# Reading a minibinder interface on peroxiredoxin-5, one side chain at a time

A leucine in a surface loop was the landmark of this site on peroxiredoxin-5 from Ditrysia, a peroxide-reducing enzyme. An 82-residue helical minibinder sat against that loop and its neighbours. Nothing here was measured: structures and outcomes alike were computer predictions.

Target sequence: MLPTRKLILRRTGSLIKQEVIDRGAANVFTRIIRVGETLPDCVLYEDYPTNSIKLPDFLLARNVVIFAVPGAFAPGCSRTHLPGYLSVANRMKSDGVHEIICVSVNDPYVMAAWSEKYHTKGKVRMLADPSGDFVRAIGLGMNIPTLGGYRAKRFSMFTTNSVVKELNIEPDGTGLSCSLASALEYHKYFSKKERPEDDNPNKV

Starting binder: QLVFVSTEQLRKIVQALMEGKEAAKPYRKTLKQIAKAMKKKDRKEFRSLIRYFRKNGYLSPKQFERLREAYIRLRARQEAAQ

This is the structural model for those sequences.
């Protein structure tokens, strides 16, 4: 893959900054990710700061549902969004979803406490984006001062092999509508094997 | 030193396998090199999966998970060697 994206992500210190030199503005390259694009090379954390989840390895060859919340323990997140995914998690996994992850700009201890309170183990993995690097890299952060600053917009997404197949962003960043589990149409994006050579259903 | 294989390179190969035999043709030599870089147990598993793909033109979801596991173990060994 092209080193251009890696150059932007590693602009401190040692790399030739060809694209940054041309346009020079901080955050000018942080646009909203599109369907068909590959998720960025980011690290998320589960349970402890030392328990890193390298997103490219995590997503490789897998069907993954991702939803994001503005904050762990917040009322809409705890009463509606997370429980919606918990209630269908076993069905989604039976249908071919390998993992369902909840992402929030929180530290991993807060996410672990939230996971424990809602008994998410085995259903939804609770992953922290403590620096906001992941949500910023995909253009889906927002400033929410009453939650402490930079936070994730509420969204849901389905990926196959790191490629975004469906993306649902709440219009105001915090609403409880298109990003709910009930609105995700993940079945449309699964690979099929019924016609392997004449009509490859893996092509979407 | 064996061939280093990036996650992005593996993602492209997985994508080609998901698309079918035509898309996967350019990666035949690379797949052989990747198999040689694996430990014996994983190499045997990986070659079996690739033979199945060549015969049938697809892999099942469980077969992709097995292929992924072999890839991840290979990458972990390569990263540890740096």
């Amino acid at each position: 893959m092209l080193p251009t994206r890696k150059l932007i992500l590693r602009r401190t210190g040692s790399l030739i900054k060809q694209e940054v030199i041309d346009r020079g503005a901080a955050n000018v390259f942080t646009r909203i990710i599109r369907v068909g694009e590959t998720l960025p090379d980011c690290v998320l954390y589960e349970d402890y700061p030392t328990n890193s989840i390298k997103l490219p390895d995590f997503l490789l060859a897998r069907n993954v549902v991702i939803f994001a919340v503005p904050g762990a323990f917040a009322p809409g997140c705890s009463r509606t969004h997370l429980p919606g995914y918990l209630s269908v998690a076993n069905r989604m996994k039976s249908d071919g979803v390998h993992e369902i992850i909840c992402v929030s700009v929180n530290d991993p201890y807060v996410m672990a406490a939230w996971s424990e309170k809602y008994h998410t183990k085995g259903k939804v993995r609770m992953l922290a984006d403590p620096s906001g690097d992941f949500v910023r890299a995909i253009g889906l952060g927002m400033n929410i001062p009453t939650l402490g600053g930079y936070r994730a917009k509420r969204f849901s997404m389905f990926t196959t092999n790191s490629v975004v197949k469906e993306l649902n962003i709440e219009p105001d960043g915090t609403g409880l509508s298109c990003s709910l589990a009930s609105a995700l149409e993940y079945h449309k994006y699964f690979s099929k094997k019924e016609r392997p050579e004449d009509d490859n259903p893996n092509k979407v | 030193q064996l061939v280093f294989v990036s996650t992005e390179q593996l993602r492209k190969i997985v994508q080609a396998l998901m698309e079918g035999k035509e898309a996967a043709k350019p990666y035949r030599k690379t797949l052989k090199q990747i198999a040689k870089a694996m430990k014996k147990k994983d190499r045997k598993e990986f070659r079996s999966l690739i033979r199945y793909f060549r015969k049938n033109g697809y892999l099942s979801p469980k077969q992709f998970e097995r292929l992924r596991e072999a890839y991840i173990r290979l990458r972990a060994r390569q990263e540890a060697a740096q």

At the start, binder helix 1 lay across the target's Pro56, Leu60 and Ala61 and the loop around its Asn161. Helix 4 met the same leucine, along with the target's charged Lys54, Asp57 and Arg62. Each design below was made from, and compared with, the best sequence up to that point, which I call the parent sequence.

## Helix 4 and the Leu60 loop

The first design was R68F. The binder's Arg68, on helix 4, hydrogen-bonded to the backbone of target Asp57 and Leu60 and lay against Leu60, Ala61 and the similarly charged Arg62. The bottom line on R68F was far poorer predicted binding. The binder could no longer be placed on the target with confidence. A phenyl ring cannot donate hydrogen bonds to backbone carbonyls, and that loss probably outweighed any relief of charge repulsion.

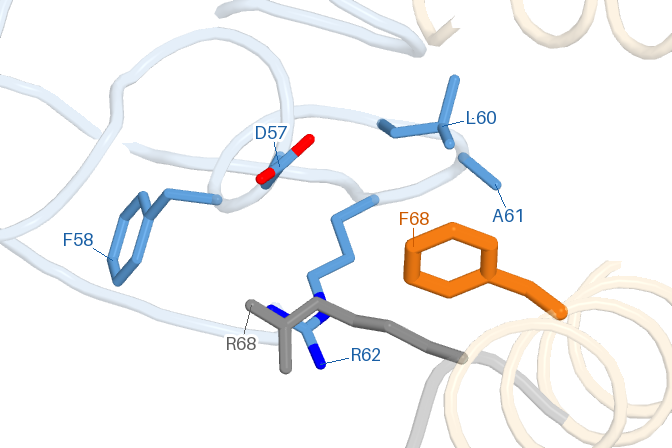
R68F beside target Asp57, Leu60, Ala61 and Arg62, with the old side chain in gray, the new one in orange and target residues in blue. Only one of the repeated predictions is pictured each time, with dashes for its possible hydrogen bonds; the text goes by what most predictions agree on, which may be fewer bonds.

Further along helix 4, R75Y replaced an arginine that formed a salt bridge with target Asp57. Computed against the parent sequence, the outcome was positive for binding. Tyr75 found no lasting partner, but the binder shifted: its Arg11 reached target Leu60, and its Pro61 met target Gly96 and made a backbone hydrogen bond to His98. Some contacts went, including binder Ile72 on target Asp57 and the salt bridge from binder Glu79 to target Lys54. The benefit may have come from the new seating more than from the ring itself. R75Y was carried forward.

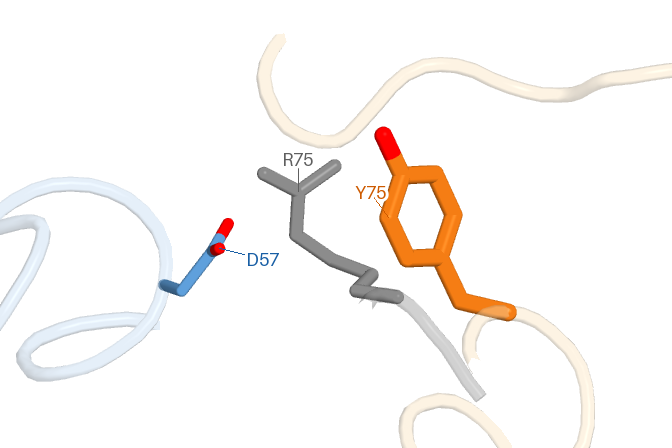
R75Y, shown with target Asp57.

## Helix 1 across the site

V14Q changed a helix 1 valine that rested on target Ala61 and Asn161. Predicted binding strength for this variant was far lower than for the parent sequence, and no reliable bound arrangement emerged. A compact, nonpolar valine suits a close fit against alanine, whereas glutamine likely needed more room and partners for its amide.

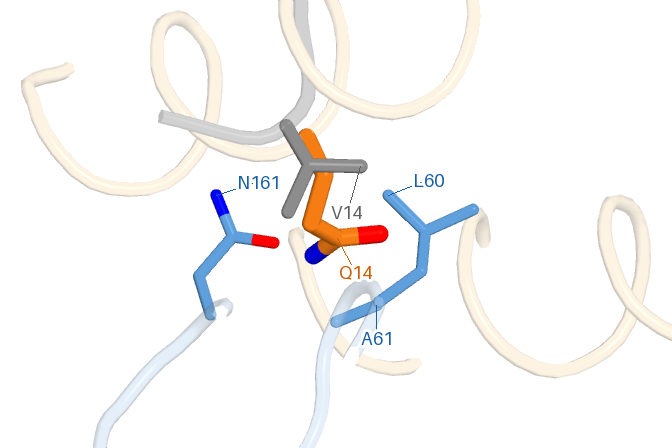
V14Q with target Leu60, Ala61 and Asn161.

Nearer the start of that helix, T7Y replaced a threonine that touched target Pro56 and hydrogen-bonded to Asp57. Under T7Y, the modelled affinity hardly moved. The binder adjusted its position, and the tyrosine lay against the target's own Arg11. One set of contacts plausibly paid for the other, and the parent sequence kept Thr7.

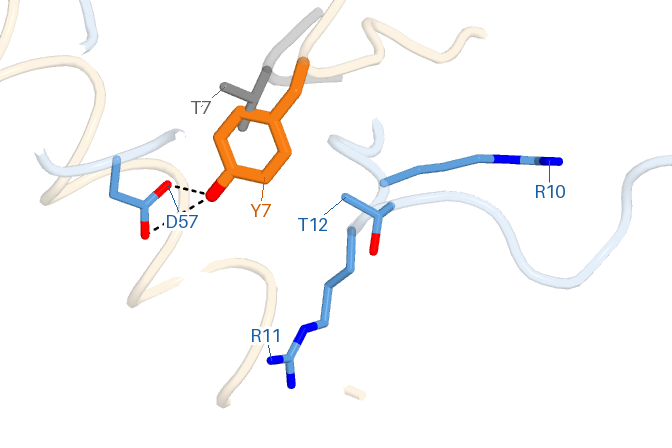
T7Y near target Arg10, Arg11, Thr12 and Asp57, with the old binder superimposed on the new pose.

## Helix 3 and the start of helix 4

P61H/R68W altered both the binder proline that met target Gly96 and His98 and the arginine that held the backbone of target Asp57 and Leu60. The resulting complex was predicted to bind much less tightly than that of the parent sequence, with no trustworthy placement of the binder. Losing Arg68 could have been enough, given R68F, but the histidine's share could not be separated out.

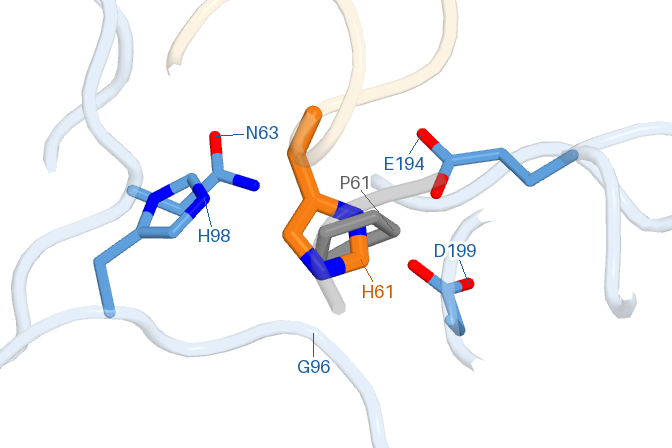
P61H among target Asn63, Gly96, His98, Glu194 and Asp199.

Q63R put a positive charge on helix 4, where the glutamine had no regular contact with the target. In short, predicted binding was much poorer. Arg63 only grazed Asp198, Asp199 and Asn200 in the target's tail, and the binder moved. Its Phe64 gained target His98, but on helix 1, Arg11 traded target Leu60 for Ser162, Val14 left target Ala61, and Met18 left target Asn161. In this parent sequence, the cost seemed to lie in that disturbed packing more than in the arginine's local chemistry.

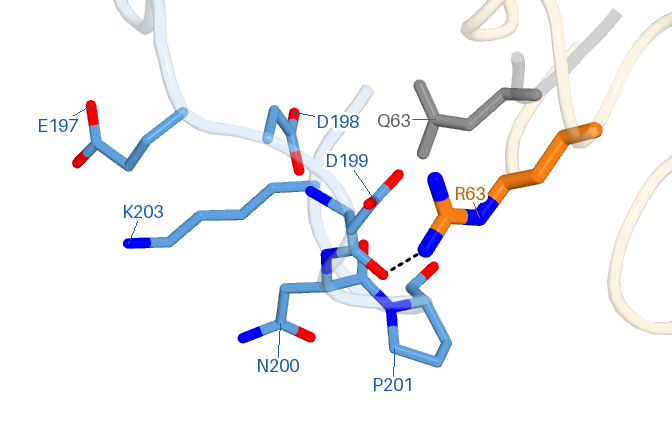
Q63R beside the target's tail, including Glu197, Asp198, Asp199 and Asn200.

Y52H swapped one ring for another on helix 3, at a position with no steady hold on the target. Set against the parent sequence, the computed outcome was flat for binding. His52 made no lasting contact either, although a shift brought binder Tyr58 onto target Lys193. There was apparently little to lose here, and the change was not kept.

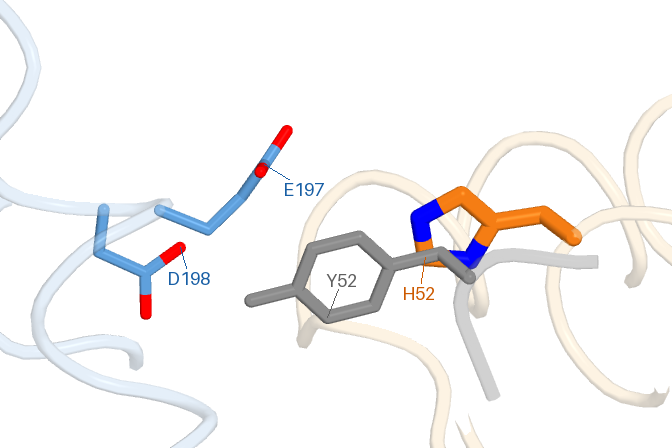
Y52H with target Glu197 and Asp198.

K36A/P61D combined a change at a helix 2 lysine, which had no stable target partner, with one at the proline on target Gly96 and His98. Binding strength looked lower in the prediction than for the parent sequence. Asp61 only brushed target His98, and binder Glu65 lost its contact there. Helix 1 exchanged several contacts, losing the hydrogen bond from Thr7 to target Asp57 and gaining one from Gln15 to target Asn161. A rigid, uncharged proline probably suited this patch better than aspartate, though neither change was tested alone.

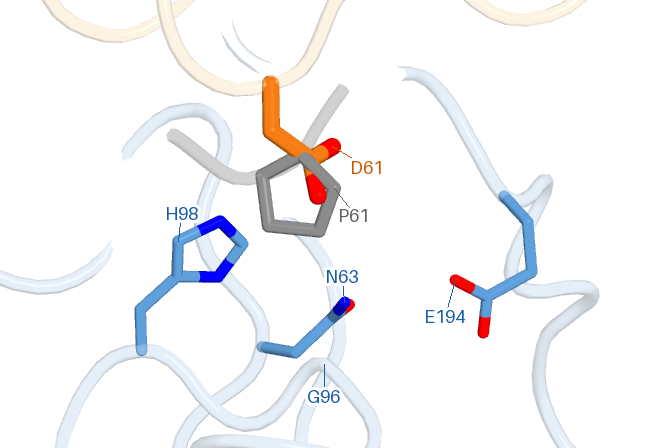
P61D with target Asn63, Gly96, His98 and Glu194.

## The Asn161 loop and the target's tail

R11S shortened a helix 1 arginine that leaned on target Thr38 and Leu60 and made a backbone hydrogen bond to Asn161. With serine there, the expected affinity stayed about where it was. The backbone bond survived, and Ser11 added a hydrogen bond to the same asparagine, which may have offset the lost packing. Arg11 remained in the parent sequence.

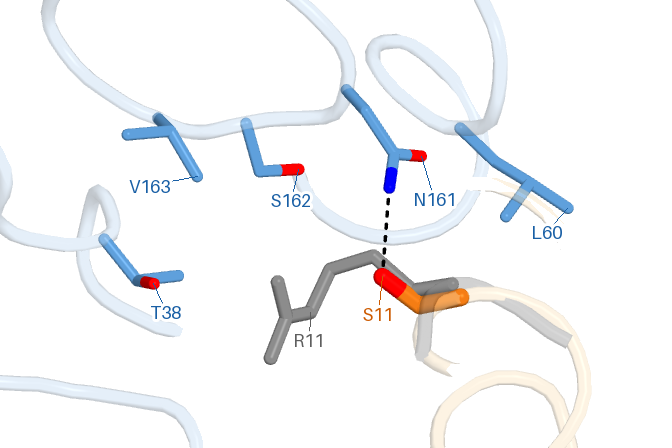
R11S with target Thr38, Leu60, Asn161 and Ser162.

R66Q removed a helix 4 charge that only skimmed target Asn200 and Pro201. The modelled complex held together about as tightly as that of the parent sequence. Gln66 had no persistent contact, while binder Tyr58 again settled on target Lys193. The arginine's glancing touch was probably worth little, and the change was not adopted.

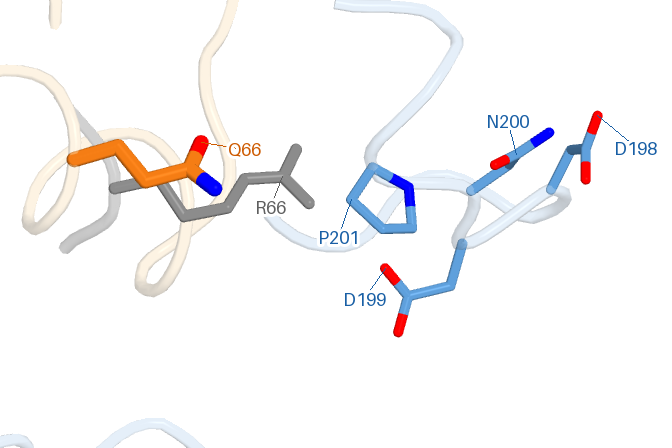
R66Q near target Asp198, Asp199, Asn200 and Pro201.

R11N returned to the binder arginine that contacted target Thr38, Leu60 and Asn161. The verdict on this change was poorer predicted binding. Asn11 kept the backbone bond but offered neither arginine's packing nor serine's extra hydrogen bond. As the binder shifted, its Thr7 also came away from target Pro56 and Asp57. The likely problem was giving up contacts with nothing in return.

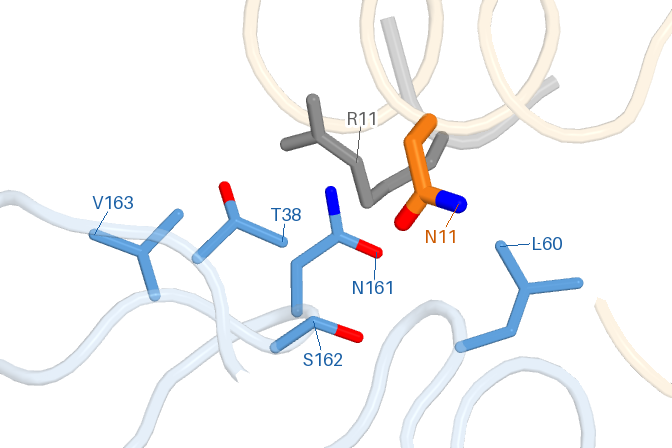
R11N with target Thr38, Leu60, Asn161 and Ser162.

## Around Asp57 and Leu60

N56H/I72L changed a helix 3 asparagine and a helix 4 isoleucine, neither of which touched the target consistently in the parent sequence. The computed comparison came out positive for binding. His56 still had no steady partner, whereas Leu72 lay against target Asp57 in a shifted pose. Leucine branches farther from the backbone and generally suits helices better than isoleucine, so it offered a plausible explanation, but the gain belonged to the pair. Both changes were carried forward.

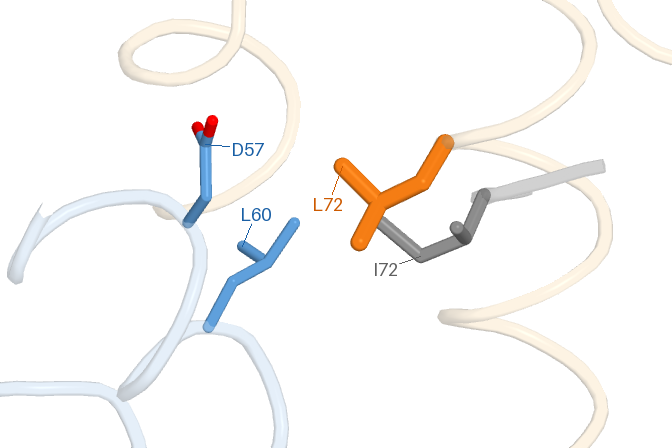
I72L with target Asp57 and Leu60.

L10K/R11N replaced the binder leucine that sat on target Leu60 and the neighbouring arginine, which now contacted target Thr38 and Asn161. Predicted binding strength fell below that of the parent sequence. Lys10 formed a salt bridge with target Asp57, and Asn11 retained only its backbone bond. Binder Val14 and Leu72 moved onto target Leu60, but the new contacts did not make up the difference. Losing the nonpolar side chain at position 10 may have hurt, although R11N had already been unfavorable alone.

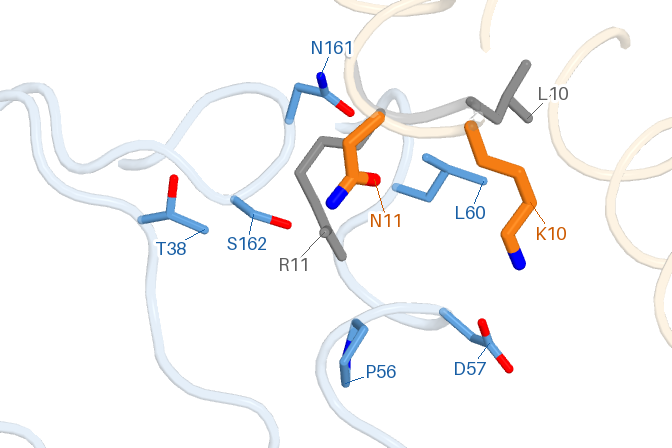
L10K/R11N with target Thr38, Asp57, Leu60 and Asn161.

L10F placed an aromatic ring at the same binder position, where leucine had rested on target Leu60. Under L10F, the predicted affinity moved upward. Phe10 kept that contact, and binder Leu72 joined it on the target leucine. At target Asn161, binder Arg11 gained packing and Gln15 a hydrogen bond. The larger nonpolar face probably covered Leu60 more fully while leaving the binder seated as before. L10F entered the parent sequence.

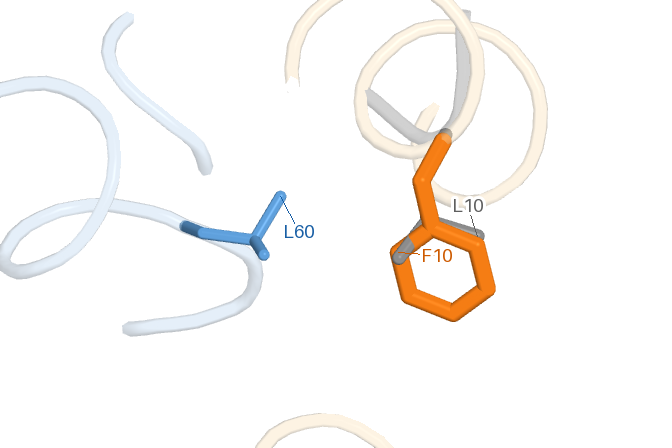
L10F against target Leu60.

## The Tyr58 loop and its flanking helices

Y58K/R68F changed the binder's loop tyrosine, now lying on target Lys193, and the arginine bonded to the backbone of target Asp57 and Leu60. This variant was expected to bind far less tightly than the parent sequence. No dependable complex emerged, as with the other replacements of Arg68. A lysine beside target Lys193 could have added repulsion, but the missing backbone hydrogen bonds were the simpler explanation.

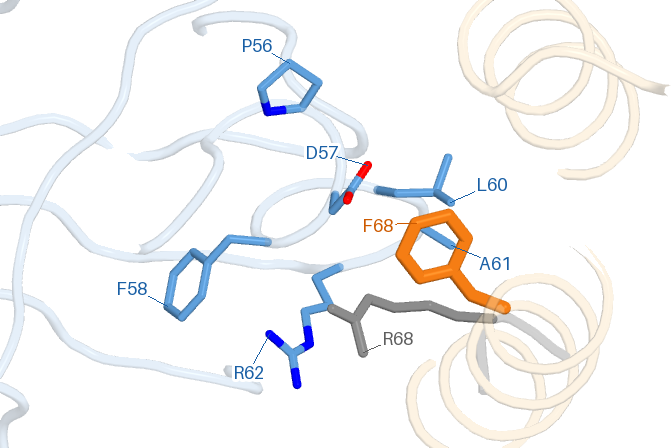
R68F near target Asp57, Leu60, Ala61 and Arg62, with the variant superimposed on the earlier design's pose.

Q63R was then made in the current parent sequence, where the binder's glutamine lightly touched target Asn202. The upshot was that predicted binding was essentially unaffected. Arg63 formed a salt bridge with target Asp198, binder Arg11 picked up target Thr38, and helix 1 kept its packing this time. An exposed salt bridge may gain little over interactions with water, and the contrast with the earlier Q63R design suggested that the surrounding sequence mattered. Gln63 stayed.

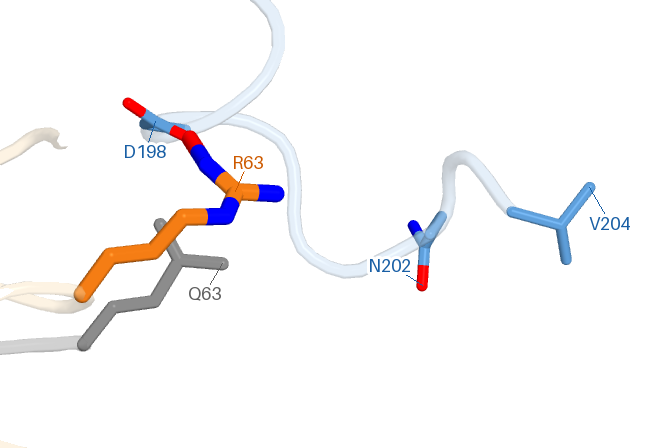
Q63R with target Asp198, Asn202 and Val204.

E45D shortened an acidic side chain on helix 3 that had no regular target contact. Computed against the parent sequence, the result was flat. Asp45 also stayed clear of the target, so preserving the charge away from the interface presumably disturbed little. The change was not retained.

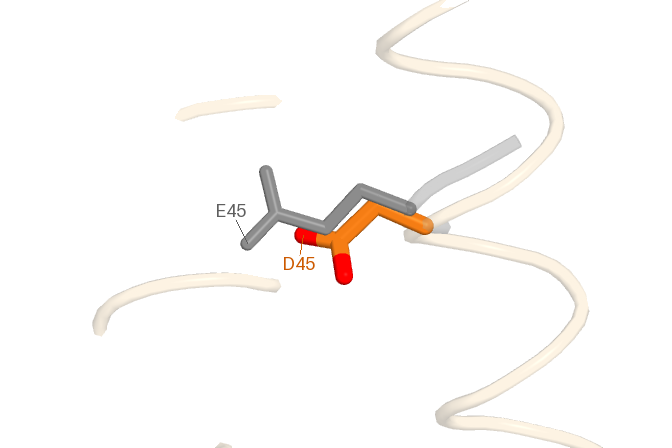
E45D, with no target residue near enough to draw.

Y58L/R66K replaced the binder tyrosine on target Lys193 and an arginine that just reached target Val204. Modelled binding strength was far lower than for the parent sequence. Leu58 moved to target Ser191, and Lys66 had no stable partner. In the shifted pose, binder Phe64 gained target His98 and Thr160, but Val14 left target Ala61, and target Asn161 lost its packing with binder Arg11 and its hydrogen bond with Gln15. Loosening helix 1 was the likely cost, though it could not be assigned to either change alone.

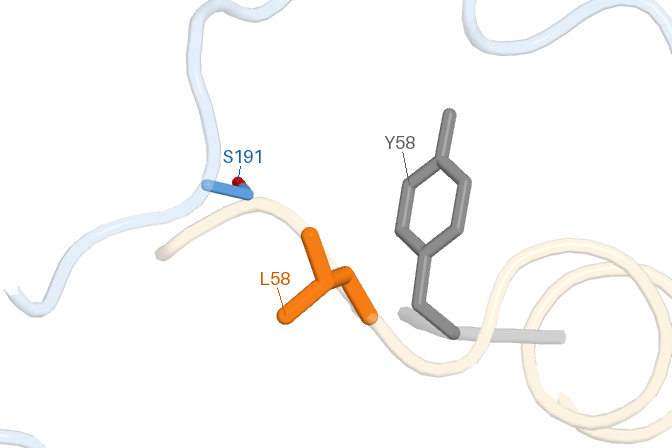
Y58L with target Ser191, the old binder superimposed on the new pose.

## The interface as a whole

The best design was L10F/N56H/I72L/R75Y. It was predicted to bind far better than the starting binder, with a confidently modelled interface.

Its sequence: QLVFVSTEQFRKIVQALMEGKEAAKPYRKTLKQIAKAMKKKDRKEFRSLIRYFRKHGYLSPKQFERLREAYLRLYARQEAAQ

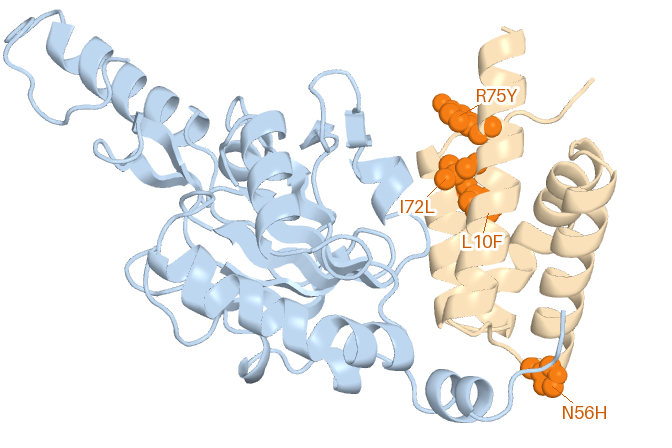
The whole final complex, with the target in pale blue, the binder in pale orange and side chains that differ from the start as orange spheres.

The predictions favored a binder that surrounded target Leu60 and Ala61 with nonpolar surface: phenylalanine at position 10 and a compact valine at 14, supported by Met18, Phe64, Tyr71 and Leu72. They also favored arginine at binder position 68, hydrogen-bonded to the target backbone. Around that core, binder Arg11 and Gln15 held target Asn161, Glu65 paired with target Arg62, Pro61 met target Gly96 and His98, and Tyr58 rested on target Lys193. Serine was tolerated at binder position 11, and tyrosine was preferred to arginine at 75 despite making no steady contact.

In the binder, the predictions disfavored an aromatic ring at 68, glutamine at 14 and asparagine at 11, as well as the paired changes that removed Pro61 or Tyr58 or put lysine at 10. No design that added a salt bridge came out ahead. What they favored above all was keeping Arg68 in place and helix 1 seated across the target's Leu60, Ala61 and Asn161.